The surface this binder covers is a patch of strands and loops on a translation elongation factor EFTu-like domain-containing protein, where aromatic rings and a proline lie among charged side chains. The binder is a helical minibinder of 91 residues.

Target sequence: MSEQLVGSVTHFFKGPSVAVVKVTEGHIDVGDRLHFVGHTTDFTETVSSMEVEHEKVEHAEAGDEIAIKVIDRARQHDQVFRVVSDE

Starting binder sequence: SLAALEVEKAETKAAKEETKGLIVFYIRLLKKNKAQLVVEKGRAKGKEGRARLEKAKEDVQEAKEDIAYYKEKLRSLKRKLVRVRAEIAAQ

The two are predicted to dock like this:
Amino acid sequence: MSEQLVGSVTHFFKGPSVAVVKVTEGHIDVGDRLHFVGHTTDFTETVSSMEVEHEKVEHAEAGDEIAIKVIDRARQHDQVFRVVSDE
Amino acid sequence: SLAALEVEKAETKAAKEETKGLIVFYIRLLKKNKAQLVVEKGRAKGKEGRARLEKAKEDVQEAKEDIAYYKEKLRSLKRKLVRVRAEIAAQ
């Protein structure tokens, strides 16, 4: 199994269960699997949708800040990896 | 197409109303969390009491942030509705 670092969590909104991710490398597409990793964080989420400024997008590049609905709490500074094939 | 724009308008209006309801809900939660914070300030003793106090502070802050999130979402939906209506009128 391989993973590519794509960014980090900048904020988490508890009510909507939304993690905000700053993309720093590579890209994220709808359908990708993202691995959130931090001191108290370790879960994988499939990107079912993502938003930039509350508008849906299908693709994000380095420099973008995106919002992703997640099922577990993410914390500021958690690392985000894109799962790259073959696990 | 005009049909697709009418669907988008209806969906945006529905999302707007849903978001307004969420704002009301989280404002009520903020009031509840602020009341709990007052209780915990009045009885904070020892490490466990300080932990409950810190949790109560976090709960207040989280509710404030959720309200701000939904208020910004409402602004975005209002702007979107203006754009969609203008596009329909241009058809």
């Amino acid at each position: 199994m391989s993973e590519q670092l794509v960014g980090s969590v900048t904020h988490f909104f508890k009510g909507p269960s939304v993690a905000v991710v700053k993309v720093t490398e590579g890209h994220i597409d709808v359908g990708d699997r993202l691995h959130f990793v931090g001191h108290t964080t370790d879960f994988t989420e499939t990107v079912s949708s993502m938003e930039v400024e509350h508008e849906k997008v299908e693709h994000a590049e380095a420099g973008d800040e995106i919002a992703i609905k997640v099922i577990d709490r993410a914390r500021q500074h958690d690392q985000v990896f894109r799962v790259v094939s073959d696990e | 197409s005009l049909a697709a724009l009418e669907v988008e308008k209806a969906e945006t209006k529905a999302a707007k109303e849903e978001t307004k309801g969420l704002i009301v809900f989280y404002i009520r939660l903020l009031k509840k969390n602020k009341a709990q914070l007052v209780v915990e300030k009045g009885r904070a003793k020892g490490k466990e009491g300080r932990a409950r106090l810190e949790k109560a502070k976090e709960d207040v802050q989280e509710a404030k942030e959720d309200i701000a999130y939904y208020k910004e979402k409402l602004r975005s939906l209002k702007r979107k509705l203006v754009r969609v209506r203008a596009e329909i009128a241009a058809q």

The target's strands present H11 and F13, and its loops supply K14, G15, P16, H54, E55 and R73. The binder meets them mainly with its second helix, where every swap falls unless stated otherwise. All structures and binding outcomes here are computed predictions, not measurements.

## Y69W

How would you describe the impact of Y69W on binding?

Prediction: Strongly negative, most likely. In the starting design, binder Y69 rests against target F13, P16 and H54. Tryptophan is also aromatic, but its larger ring system may not fit there, and the mutant cannot be placed reliably on the target.

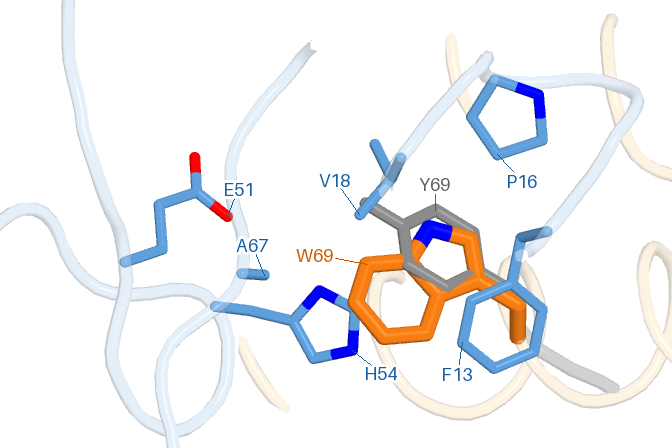
Y69W laid onto the earlier pose, with the old side chain gray, the new one orange and target residues, including F13, P16 and H54, blue. Only one of the repeated predictions is pictured each time, with dashes for its possible hydrogen bonds; the text follows the consensus of the predictions, so the two can differ.

## Y69S

Does Y69S improve binding to the target?

Prediction: No, it makes binding far worse. Serine keeps a hydroxyl but gives up the ring that meets target F13, P16 and H54. No dependable binding arrangement emerges, plausibly because so small a residue leaves that surface uncovered.

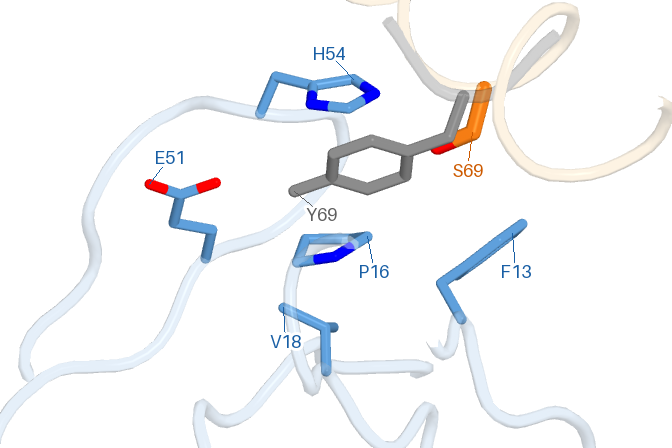
Y69S overlaid on the earlier pose beside target F13, P16 and H54.

## K73L

Would you expect K73L to destabilise the binder–target complex?

Prediction: Yes, the complex is likely much less stable. Binder K73 lies against target H54. Leucine removes the charge and replaces a flexible chain with a branched one, but this mutant's placement is too uncertain to show which change matters.

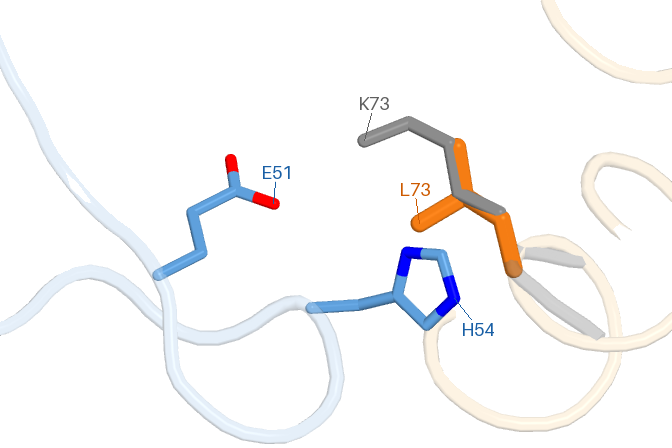
K73L on the earlier pose, near target E51 and H54.

## D66Y/Y70L

What impact does D66Y/Y70L have on binding?

Prediction: Negative, most likely. Binder D66 hydrogen-bonds to the target backbone at K14 and G15, while binder Y70 leans on target P16. The new contacts are uncertain, and either swap could disturb the hold on this loop.

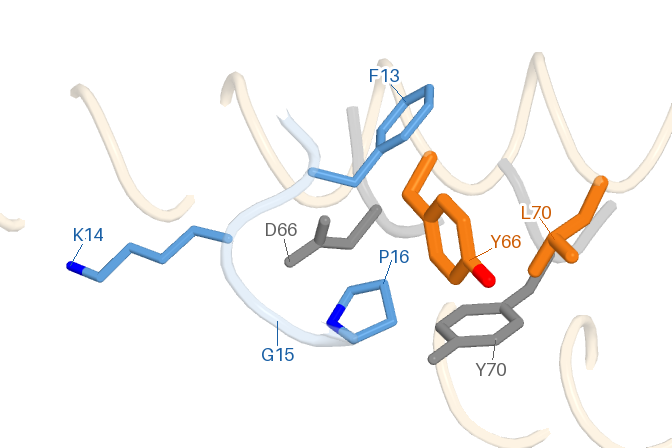
D66Y/Y70L beside target F13, K14, G15 and P16.

## E72Y

Does E72Y strengthen binding?

Prediction: No, it weakens it. Binder E72 sits against target H54. A tyrosine might seem a good partner for a histidine ring, but no convincing fit is found, perhaps because there is too little room.

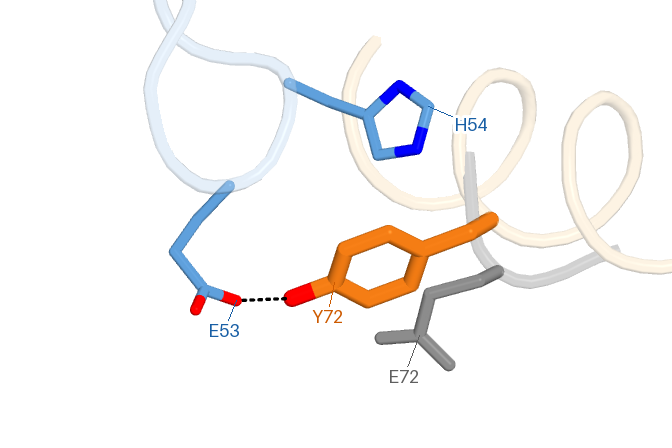
E72Y with target E53 and H54.

## S76K

Would you expect S76K to destabilise the complex?

Prediction: Yes, probably severely. Binder S76 only grazes target E53, H54 and E55. Lysine could in principle pair with those glutamates, yet the mutant has no well-defined position on the target. Its bulk may outweigh any attraction between the charges.

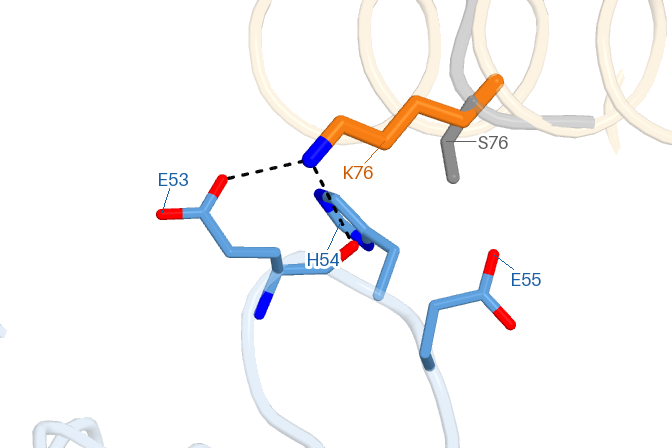
S76K facing target E53, H54 and E55.

## Y69Q/E72K

How does Y69Q/E72K affect binding?

Prediction: Very negatively, most likely. The binder loses its ring against target F13, P16 and H54, and reverses a charge beside that histidine. The new contacts are unresolved. Losing the tyrosine could be enough, given the earlier mutants, but the swaps' effects cannot be separated.

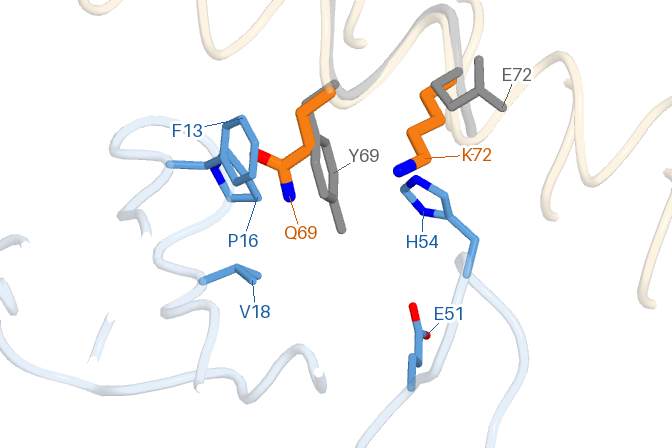
Y69Q/E72K superimposed on the earlier pose, with target F13, P16 and H54.

## Y26L/E65M

Does Y26L/E65M improve binding?

Prediction: No, binding becomes much worse. Binder Y26, on the first helix, touches target G15, while binder E65 hydrogen-bonds to target H11 and rests on F13. Leucine has less reach than tyrosine, and methionine lacks glutamate's carboxylate. Either loss might explain why no reliable complex is modelled.

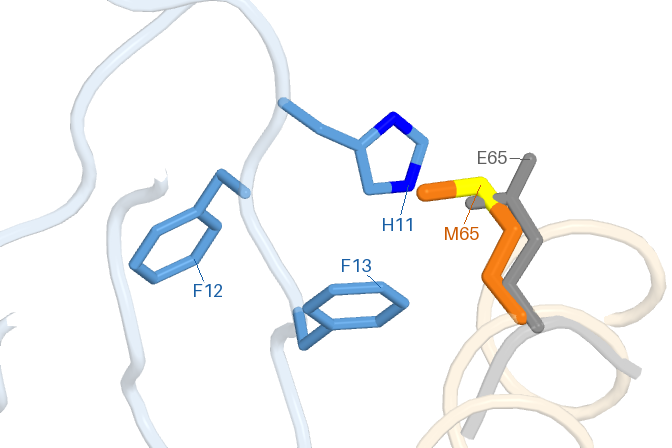
The E65M swap on the earlier pose, beside target H11, F12 and F13.

## E72S

Would you expect E72S to destabilise the complex?

Prediction: No, the complex is likely stabilised. Where glutamate simply lies against target H54, serine forms a hydrogen bond to it, and binder S76 now settles against the same histidine. A short polar side chain may let the helix sit closer to this loop. The mutant becomes the best design so far, and E72S is carried forward.

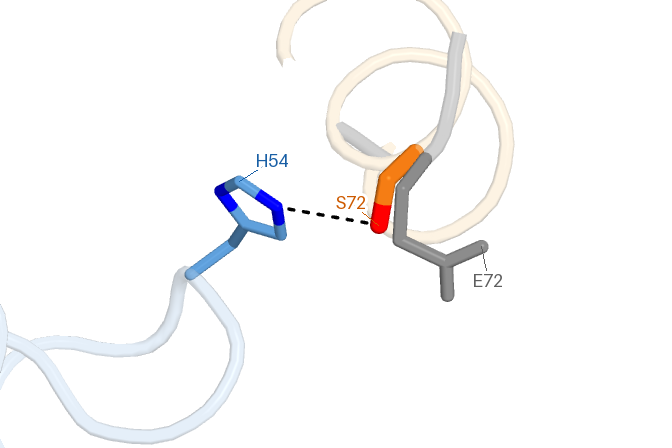
E72S next to target H54.

## K73T

With S72 in place, how would you describe the impact of K73T?

Prediction: Strongly negative, most likely. Binder K73 still contacts target H54 in the best design so far, whereas the mutant finds no clear seat. Threonine is short and branches near the backbone, so it may both miss the histidine and weaken the helix.

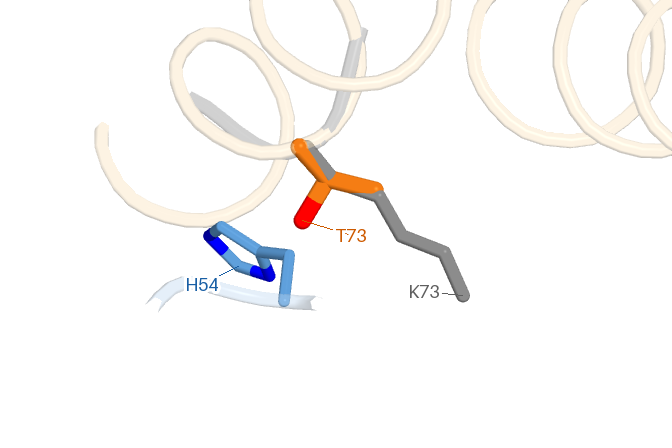
K73T laid onto the earlier pose by target H54.

## E65D/K73L

Does E65D/K73L improve binding to the target?

Prediction: Yes. Binder D65 keeps the hydrogen bond to target H11 and the contact with F13, using a shorter side chain. Binder L73 lies against target H54 as lysine does, and adds a backbone hydrogen bond to it. Binder E62 also gains close contact with target K14.

Recall that K73L alone fares badly in the starting design. Its effect may depend on S72, D65 or both, and neither new swap can take sole credit. Both join E72S in the best design so far.

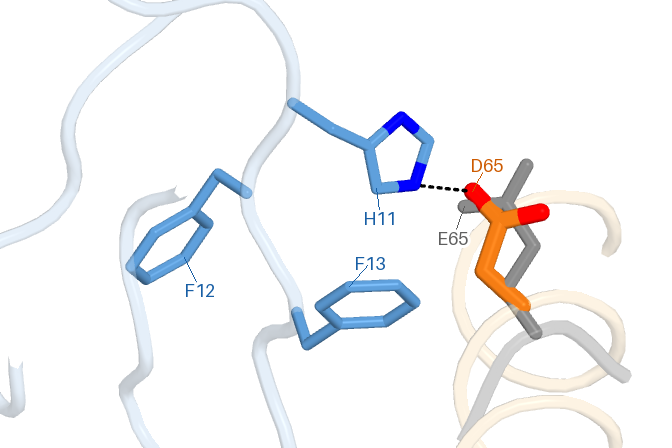
The E65D swap with target H11, F12 and F13.

## G42A

Would you expect G42A to make the complex less stable?

Prediction: No, stability likely stays about the same. Binder position 42, in the first helix, makes no lasting contact with the target as glycine or alanine. Alanine generally suits helices better, but brings no evident benefit here and is not kept.

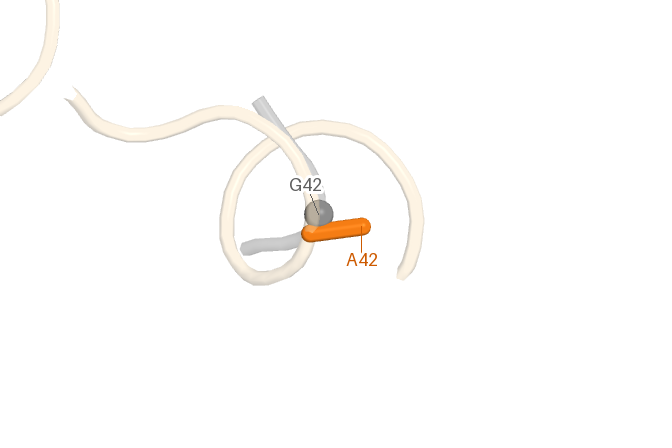
G42A, with no target residue near enough to draw.

## Y70L

What impact does Y70L have on binding?

Prediction: A large negative one, most likely. Binder Y70 lies on target P16, and aromatic faces often pair well with proline rings. With leucine the binding geometry becomes uncertain, suggesting that hydrophobicity alone is not enough here.

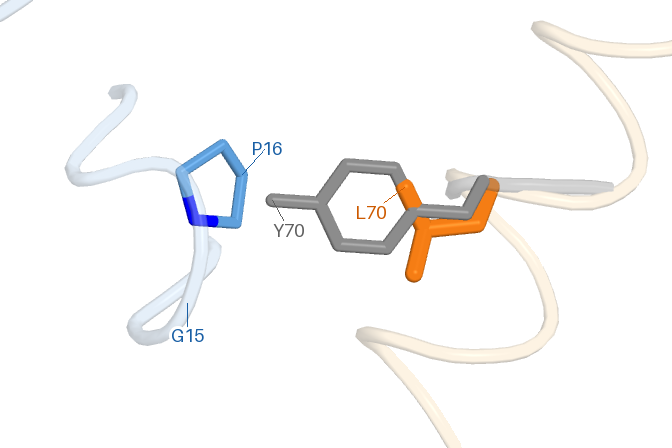
Y70L overlaid on the earlier pose, near target G15 and P16.

## E62D

Does E62D strengthen binding?

Prediction: Yes. Binder E62 forms salt bridges with target K14 and R73. Aspartate keeps the bridge to R73 and still touches K14, although that salt bridge is lost. Meanwhile, binder E58 comes to rest against target R73, so the shorter acid may allow a snugger fit nearby. E62D is added to the best design so far.

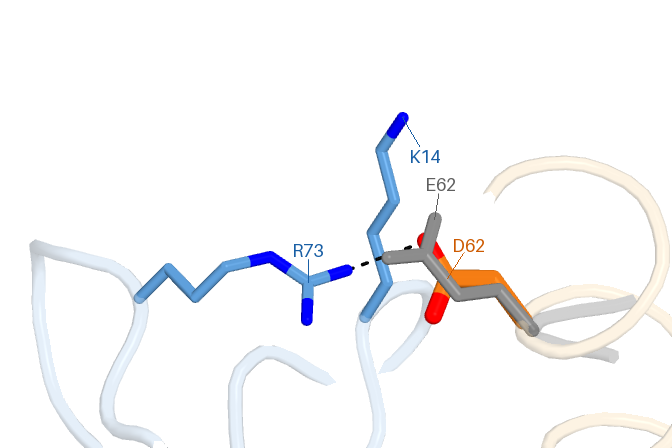
E62D with target K14 and R73.

## Y69I/L73V

Would you expect Y69I/L73V to destabilise the complex?

Prediction: Yes, probably by a wide margin. Binder Y69 covers target F13, P16 and H54, and binder L73 also engages that histidine. Both replacements are smaller and branch near the backbone, which could spoil the packing. With no trustworthy placement, neither can be singled out.

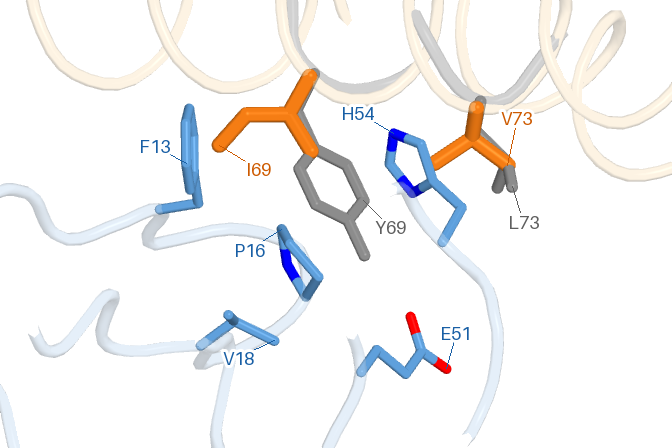
Y69I/L73V on the earlier pose, beside target F13, P16 and H54.

## E58Y

How would you describe the effect of E58Y on binding?

Prediction: Strongly negative, most likely. Binder E58 lies against target R73 and forms salt bridges with both R73 and R75. Tyrosine makes no persistent contact with the target, which suggests that these arginines need a negatively charged partner.

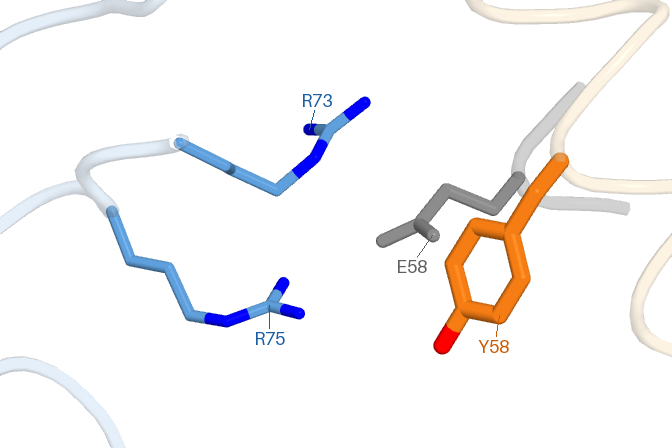
E58Y with target R73 and R75.

## D66M

Does D66M improve binding to the target?

Prediction: No, it makes binding far worse. The carboxylate of binder D66 hydrogen-bonds to the target backbone at K14 and G15. Methionine is a poor acceptor for backbone amides, which may be why the mutant lacks a settled binding mode.

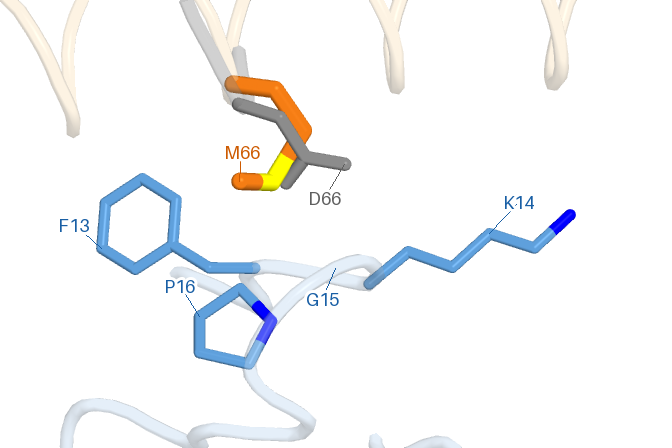
D66M beside target F13, K14, G15 and P16.

## What this target wants

The best design overall carries E62D/E65D/E72S/K73L and is predicted to bind far better than the start, with a confidently modelled interface.

Final binder sequence: SLAALEVEKAETKAAKEETKGLIVFYIRLLKKNKAQLVVEKGRAKGKEGRARLEKAKEDVQDAKDDIAYYKSLLRSLKRKLVRVRAEIAAQ

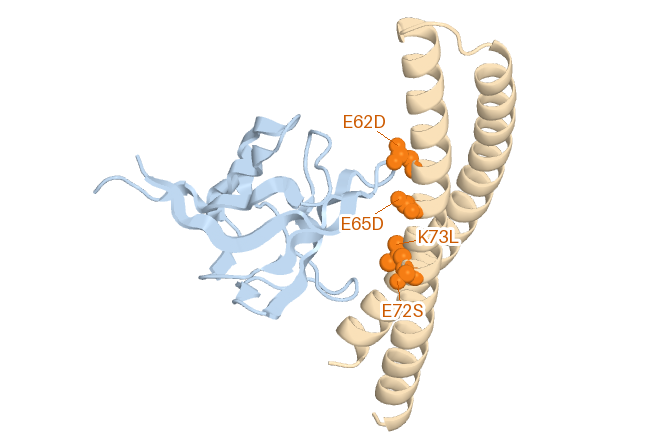
The whole final complex, with the target pale blue, the binder pale orange and the side chains that differ from the start as orange spheres.

The predictions favor a binder with tyrosines at the centre of its interface: Y69 against target F13, P16 and H54, and Y70 on target P16. Beside them, binder D66 holds the target backbone at K14 and G15, and binder D65 hydrogen-bonds to target H11.

On one flank, they favor acids facing the target's arginines, with glutamate at binder position 58 and the shorter aspartate at 62. On the other, target H54 suits small serines at binder positions 72 and 76, with leucine at 73 supported only alongside S72 and D65. Binder Y26 on target G15 and the salt bridge from binder R83 to target E55 persist, though neither is tested alone.

The predictions argue against replacing the central tyrosines, removing the acids at binder positions 58 or 66, putting threonine at 73, or adding bulk at 72 or 76.